User: The target is small ribosomal subunit protein bS20 from Spirochaetota: MPNNLNAAKRQRQNVSRRLRNRTVKSSCKTAIKAFEVALKDNNKEVAEEKFKLSVKMLDSAAGKGIFHKNTVARKKSRMSAALAGINA

The starting nanobody is: QVQLVESGGGMVQPGGSLRLSCAASGFTFSDYYMSWVRRAPGKGPEWVSTIWDKSSLTYYADSVKGRFTISRDNAKNTLYLQMNSLKPEDTALYYCARMDMAFGDPDDADYWGQGTQVTVSS

Modelled complex:
Amino acid sequence: MPNNLNAAKRQRQNVSRRLRNRTVKSSCKTAIKAFEVALKDNNKEVAEEKFKLSVKMLDSAAGKGIFHKNTVARKKSRMSAALAGINA
Amino acid sequence: QVQLVESGGGMVQPGGSLRLSCAASGFTFSDYYMSWVRRAPGKGPEWVSTIWDKSSLTYYADSVKGRFTISRDNAKNTLYLQMNSLKPEDTALYYCARMDMAFGDPDDADYWGQGTQVTVSS
Repeated sequence: MPNNLNAAKRQRQNVSRRLRNRTVKSSCKTAIKAFEVALKDNNKEVAEEKFKLSVKMLDSAAGKGIFHKNTVARKKSRMSAALAGINA
Repeated sequence: QVQLVESGGGMVQPGGSLRLSCAASGFTFSDYYMSWVRRAPGKGPEWVSTIWDKSSLTYYADSVKGRFTISRDNAKNTLYLQMNSLKPEDTALYYCARMDMAFGDPDDADYWGQGTQVTVSS
């Protein structure tokens, strides 16, 4: 059994990482939902703004290992296609 | 209690058509994005299509674009997938999934049906 200091430290770090990861995931969802609202409203300017924000947040989350790169790539591709539908 | 029940699967020849249905209950169907996800034998889940909660905005995987059509009837709490020009590669267990995001993947679904089998073979 690891000594009590090492085990307690690892447990505190694990809890902090899980909370941070959930917070980052929730923030990504919020940004993507704002983009969805702008698309539903057919508001091209806001949709472009929220797309850029969502891409930045998704790329940051992928860099932290919170989302797999392929998951982020698929989300960005779908969002880009939806934005192009407005611009067309 | 949330329930999603898929139906309409079966065996068809290549080039054939099938229409899948998903009956939803236990939640406000019109408030949720809905997806079809499929799992081919020995493979992981593959996203097929998503339809938005209160609009007809729809998105498709490249592999099914032009052949499959997702639709919904919010008055009947039912999701549909019209599958035309079916190929052997479309053989899979097809799941109806409730999504919390329009641009999610299979890991973003919070509820799944049991699936309906589609088999495309000569």

Where is the site?

Expert: It is a helical surface where the target's nonpolar Ile32, Phe35, Leu39, Met79, Ala81, Ala82 and Ile86 lie among acidic Glu36, polar Thr71 and basic Lys33, Lys40, Arg74, Lys75 and Arg78. Numbering is sequential along each chain, with no antibody scheme. All structures and binding outcomes here are computed, not measured.

User: What does the first round, W52K in the binder's CDR2, do?

Expert: It is predicted to bind worse, so the start remains the working design. Neither version can be placed reliably on the target, leaving no contacts to explain why.

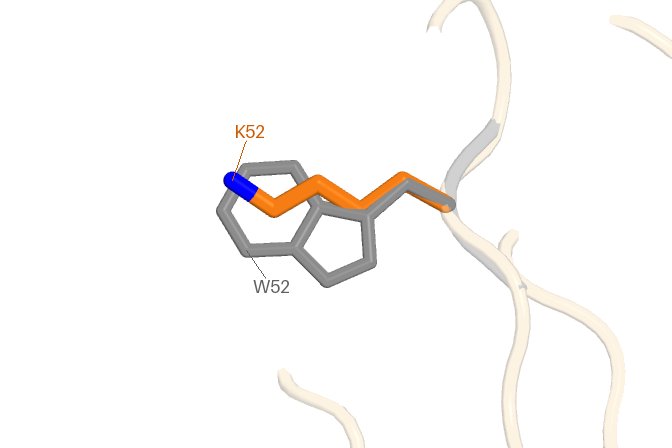
W52K, with the old binder overlaid on the new pose, the old side chain gray and the new orange; target residues, blue elsewhere, are too distant to draw. In every panel, a dashed line is a polar contact in that particular model; the discussion ignores those that don't recur across predictions.

User: And G104F, in CDR3?

Expert: Predicted binding is reduced. The binding mode is uncertain with either glycine or phenylalanine, so the cause is unclear.

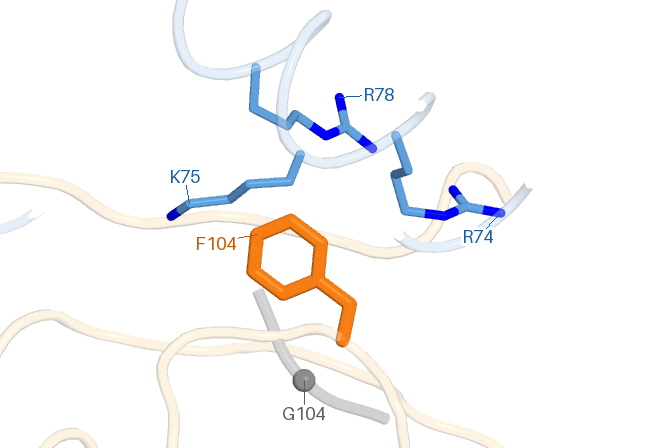
G104F near target Arg74, Lys75 and Arg78, with the old binder overlaid on the new pose.

User: What about Y33F in CDR1 with W52L?

Expert: The pair is predicted to bind worse. It removes a hydroxyl and a large ring, but again there is no dependable structure to interpret.

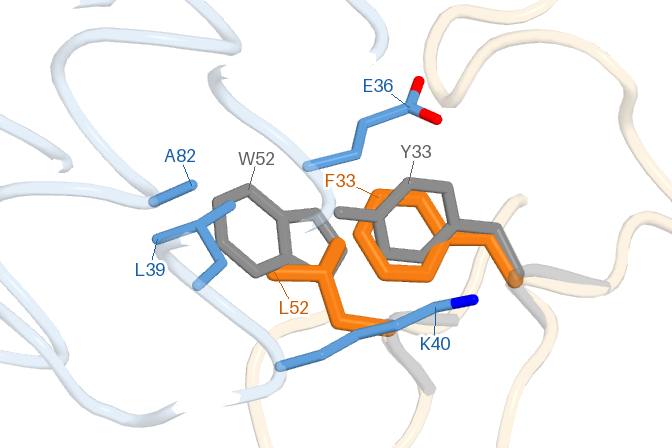
Y33F and W52L near target Glu36, Leu39 and Lys40, with the old binder overlaid on the new pose.

User: And W52F with Y59L, both in CDR2?

Expert: Predicted binding is improved, and this becomes the working design. The binder now has a credible placement, with its Phe52 against target Leu39 and Lys40, and its Leu59 against target Ala82. Smaller nonpolar side chains may fit this patch better, though neither substitution can take the credit alone.

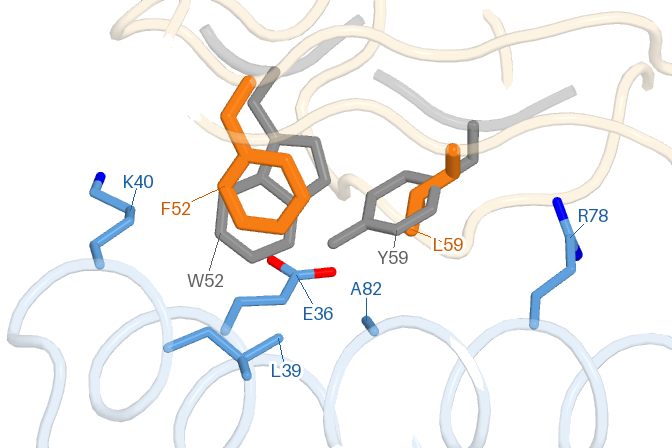
W52F and Y59L beside target Leu39, Lys40 and Ala82.

User: How does G104F fare on this background?

Expert: It is predicted to bind far worse. The binder's Gly104 makes a backbone hydrogen bond to target Arg78, whereas the variant has no reliable placement. The loop may need glycine's flexibility or small size.

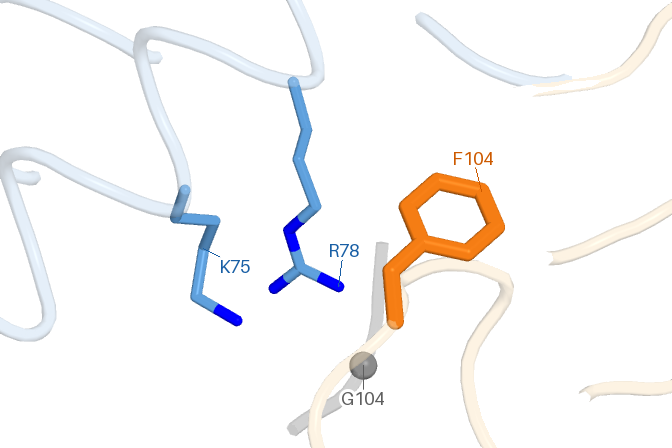
G104F overlaid on the earlier pose, near target Lys75 and Arg78.

User: What about its neighbor, F103L?

Expert: Predicted binding is greatly reduced. The binder's Phe103 nestles among target Ile32, Phe35, Glu36, Leu39, Arg78, Met79 and Ala82, while its backbone hydrogen-bonds to Glu36, Lys75 and Arg78. With leucine the docking becomes uncertain, perhaps because it fills this largely nonpolar space less well than a flat ring.

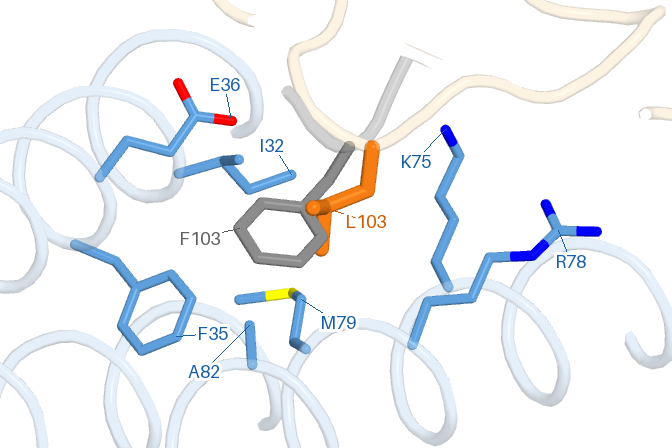
F103L among target Ile32, Phe35, Arg78 and Met79.

User: And L57F in CDR2 with G104L?

Expert: This is predicted to bind much worse. The binder's Leu57 touches target Leu39 and its Gly104 bonds to target Arg78, but the variant cannot be placed with confidence. Losing glycine could suffice, judging by G104F, so the effect of L57F is unknown.

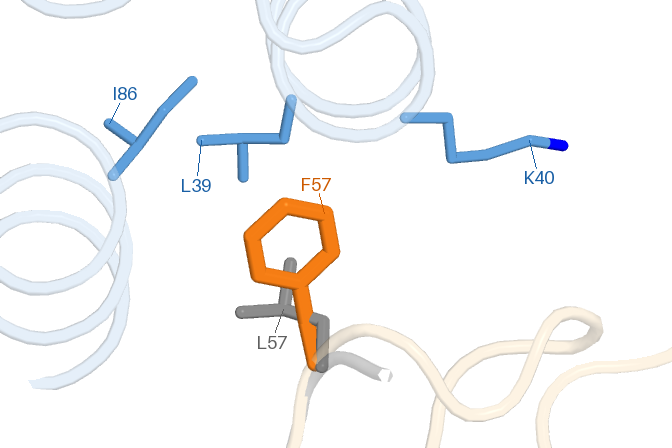
L57F overlaid on the earlier pose, near target Leu39, Lys40 and Ile86.

User: What does A102K do in CDR3?

Expert: Predicted binding is sharply reduced. The binder's Ala102 rests on target Glu36 and hydrogen-bonds to it through the backbone. Lysine could in principle pair with that acid, yet no clear binding mode emerges. Its bulk, or repulsion from target Lys33, may be responsible.

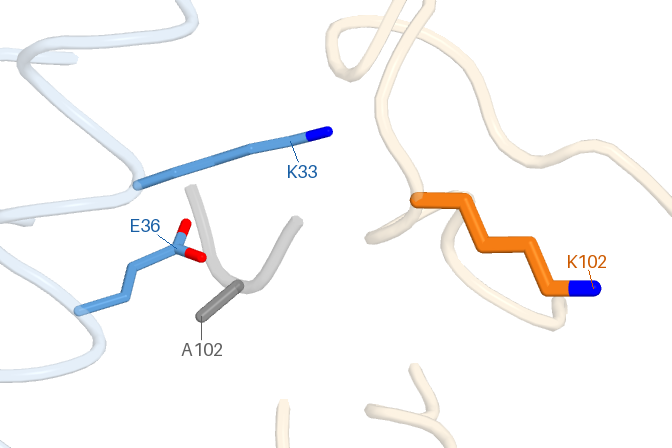
A102K overlaid on the earlier pose, near target Lys33 and Glu36.

User: And F52W with D53E, in CDR2?

Expert: The pair is predicted to bind worse. Binder position 52 still meets target Leu39 and Lys40, and position 53 keeps its salt bridge to Lys40. Elsewhere, binder Asp100 and Asp108 gain bridges to target Lys29 and Lys75, but binder Leu57 leaves target Leu39, Phe103 loses its backbone bond to target Glu36, and Asp105 its bridge to target Arg78. The larger side chains may shift the whole binder.

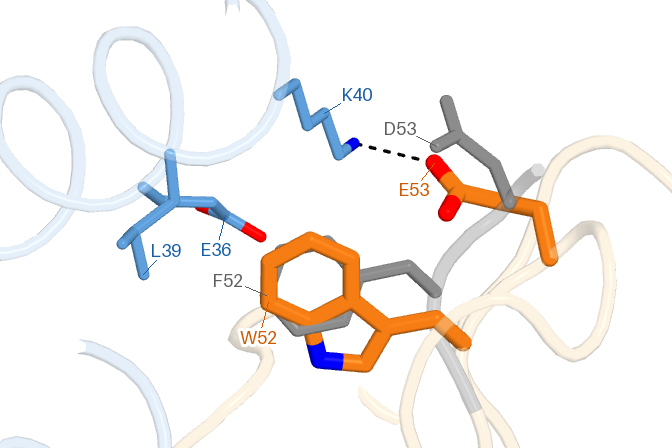
F52W and D53E beside target Glu36, Leu39 and Lys40.

User: What about F103N?

Expert: Predicted binding is greatly reduced, and the placement becomes unreliable. A small polar amide probably cannot replace the ring's hydrophobic contact with target Ile32, Phe35 and Met79.

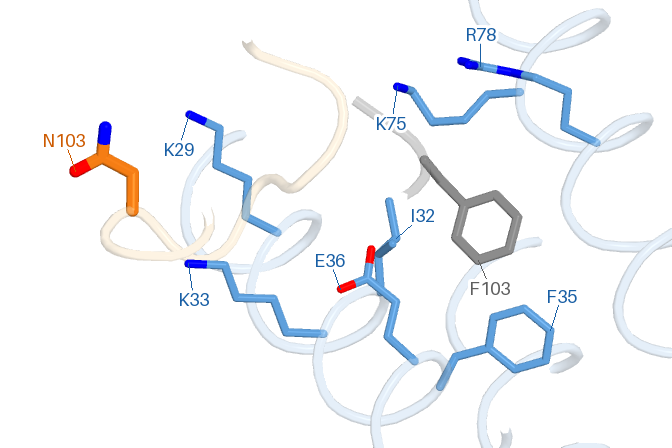
F103N overlaid on the earlier pose, near target Ile32, Phe35 and Glu36.

User: And F52P with L59Q?

Expert: This variant is predicted to bind far worse and has no trustworthy pose. The original residues cover target Leu39, Lys40 and Ala82. Proline may distort CDR2, and glutamine may be too polar for the patch, but this round cannot separate them.

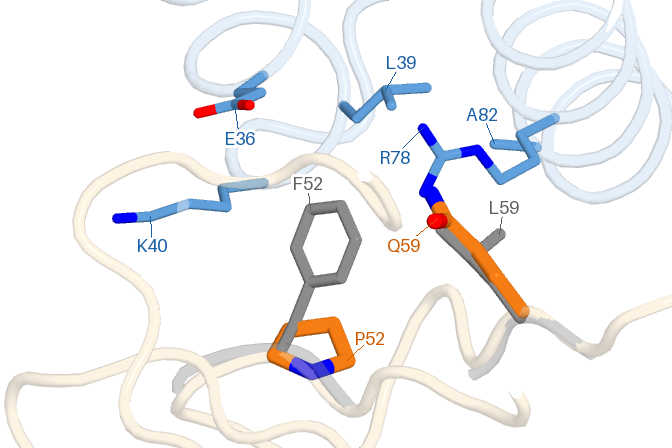
F52P and L59Q overlaid on the earlier pose, near target Leu39, Lys40 and Ala82.

User: How about M101I with G104A, both in CDR3?

Expert: Predicted binding is much reduced. The binder's Met101 lies along target Lys29, Ile32 and Lys33, while the variant's contacts are unresolved. Even a methyl at position 104 may disturb the bond to target Arg78, although branched isoleucine could also be at fault.

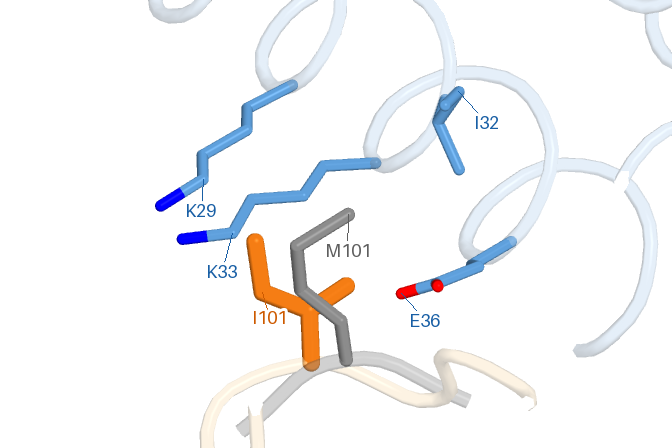
M101I overlaid on the earlier pose, near target Lys29, Ile32 and Lys33.

User: And F103W?

Expert: It is predicted to bind worse. Tryptophan keeps most of phenylalanine's neighbors and hydrogen-bonds to target Glu36, but loses target Ile32 and the backbone bonds to Glu36 and Lys75. Binder Asp100 and Asp108 gain salt bridges, while Asp105 loses its bridge to target Arg78. An aromatic ring seems the best tolerated replacement, though this one may be oversized.

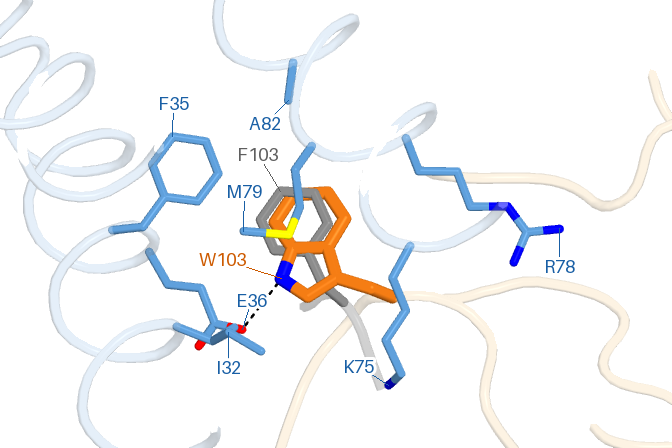
F103W among target Ile32, Phe35, Glu36 and Met79.

User: What does M101S do?

Expert: It is predicted to bind better and joins the working design. Serine trades methionine's contacts with target Lys29, Ile32 and Lys33 for a hydrogen bond to target Glu36. Binder Leu57 and Leu59 now reach target Ile86 and Ala81, and binder Asp105 bridges to target Arg74 instead of Lys75, though Phe103 loses its backbone bond to Glu36. A small hydrogen-bond donor may let the binder seat more comfortably.

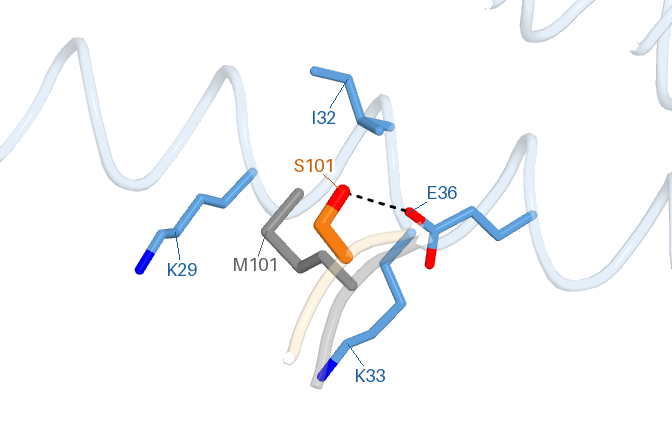
M101S beside target Lys29, Ile32, Lys33 and Glu36.

User: And L59Y, restoring the starting residue?

Expert: Predicted binding is reduced. Tyrosine keeps leucine's contacts with target Ala81 and Ala82 and adds Arg78, to which binder Phe103 also gains a backbone bond. The contacts do not explain the loss, but this single substitution shows that leucine is favored here.

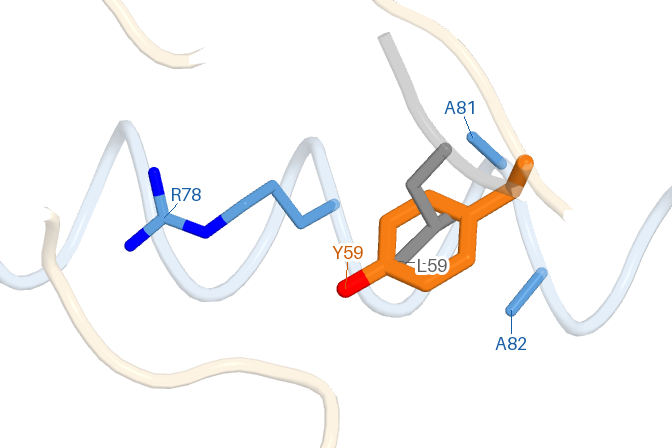
L59Y beside target Arg78, Ala81 and Ala82.

User: What about D108E, in CDR3?

Expert: Predicted binding is improved, and the working design takes it up. Both acids form a salt bridge with target Lys75. Glutamate's extra methylene may ease the geometry, though the contacts show no difference.

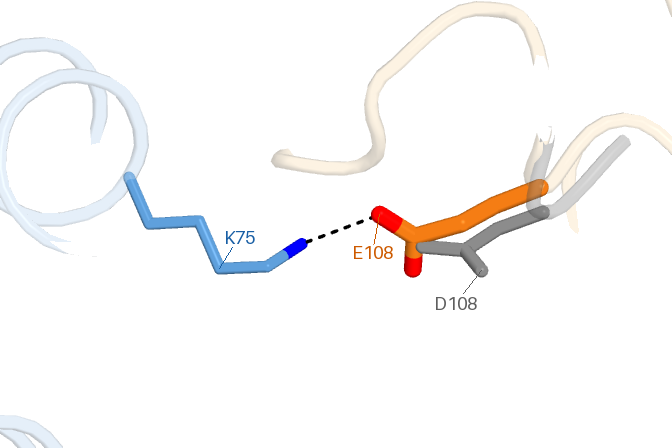
D108E beside target Lys75.

User: And D100S with F103L, both in CDR3?

Expert: Together they are predicted to bind far worse. The binder's Asp100 only grazes target Lys33 and Glu36, and serine just Glu36. Binder Leu103 gains a backbone bond to Glu36 but no longer reaches target Ala82, while binder Leu57 and Asp105 lose target Ile86 and Arg74, respectively. The earlier F103L round suggests the missing ring is the main cause, though D100S is not tested alone.

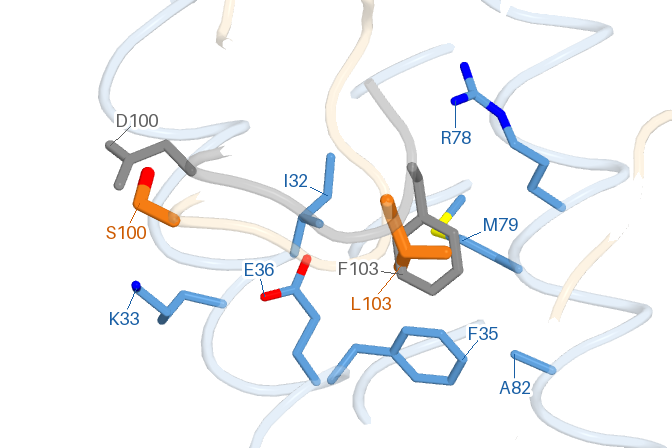
D100S and F103L near target Lys33, Glu36, Met79 and Ala82.

User: Which design comes out best overall?

Expert: The one carrying W52F, Y59L, M101S and D108E: QVQLVESGGGMVQPGGSLRLSCAASGFTFSDYYMSWVRRAPGKGPEWVSTIFDKSSLTLYADSVKGRFTISRDNAKNTLYLQMNSLKPEDTALYYCARMDSAFGDPDEADYWGQGTQVTVSS

It is predicted to bind far better than the start, with moderate confidence in the modelled interface.

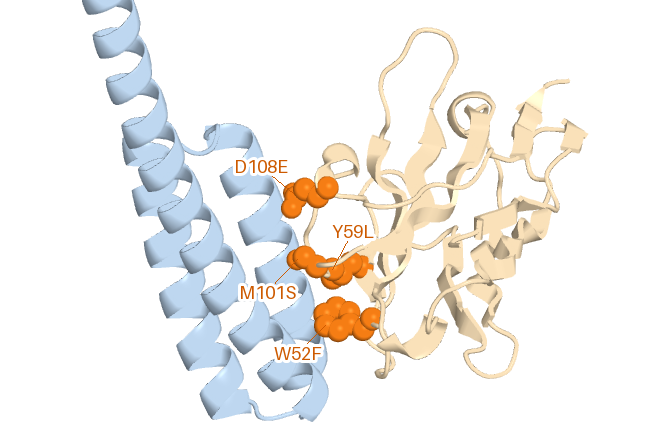
The final complex, with the target pale blue, the binder pale orange and the substituted side chains as orange spheres.

User: What does this target want from a binder?

Expert: The predictions favor phenylalanine at binder position 103, set among target Ile32, Phe35, Met79 and Ala82. Small neighbors suit it, with binder Ala102 and Gly104 bonding through their backbones to target Glu36 and Arg78. In CDR2, nonpolar Phe52, Leu57 and Leu59 cover target Leu39, Ala81, Ala82 and Ile86, while framework Trp47 leans on target Arg78.

Around that core, polar partners are favored. Binder Tyr33 and Ser101 hydrogen-bond to target Glu36, and three binder acids meet the basic rim: Asp53 pairs with target Lys40, Asp105 with Arg74 and Arg78, and Glu108 with Lys75.

The predictions argue against smaller, polar or bulkier replacements for binder Phe103, added bulk at 104, lysine at 102 and tyrosine at 59. Extra contacts alone do not ensure better predicted binding.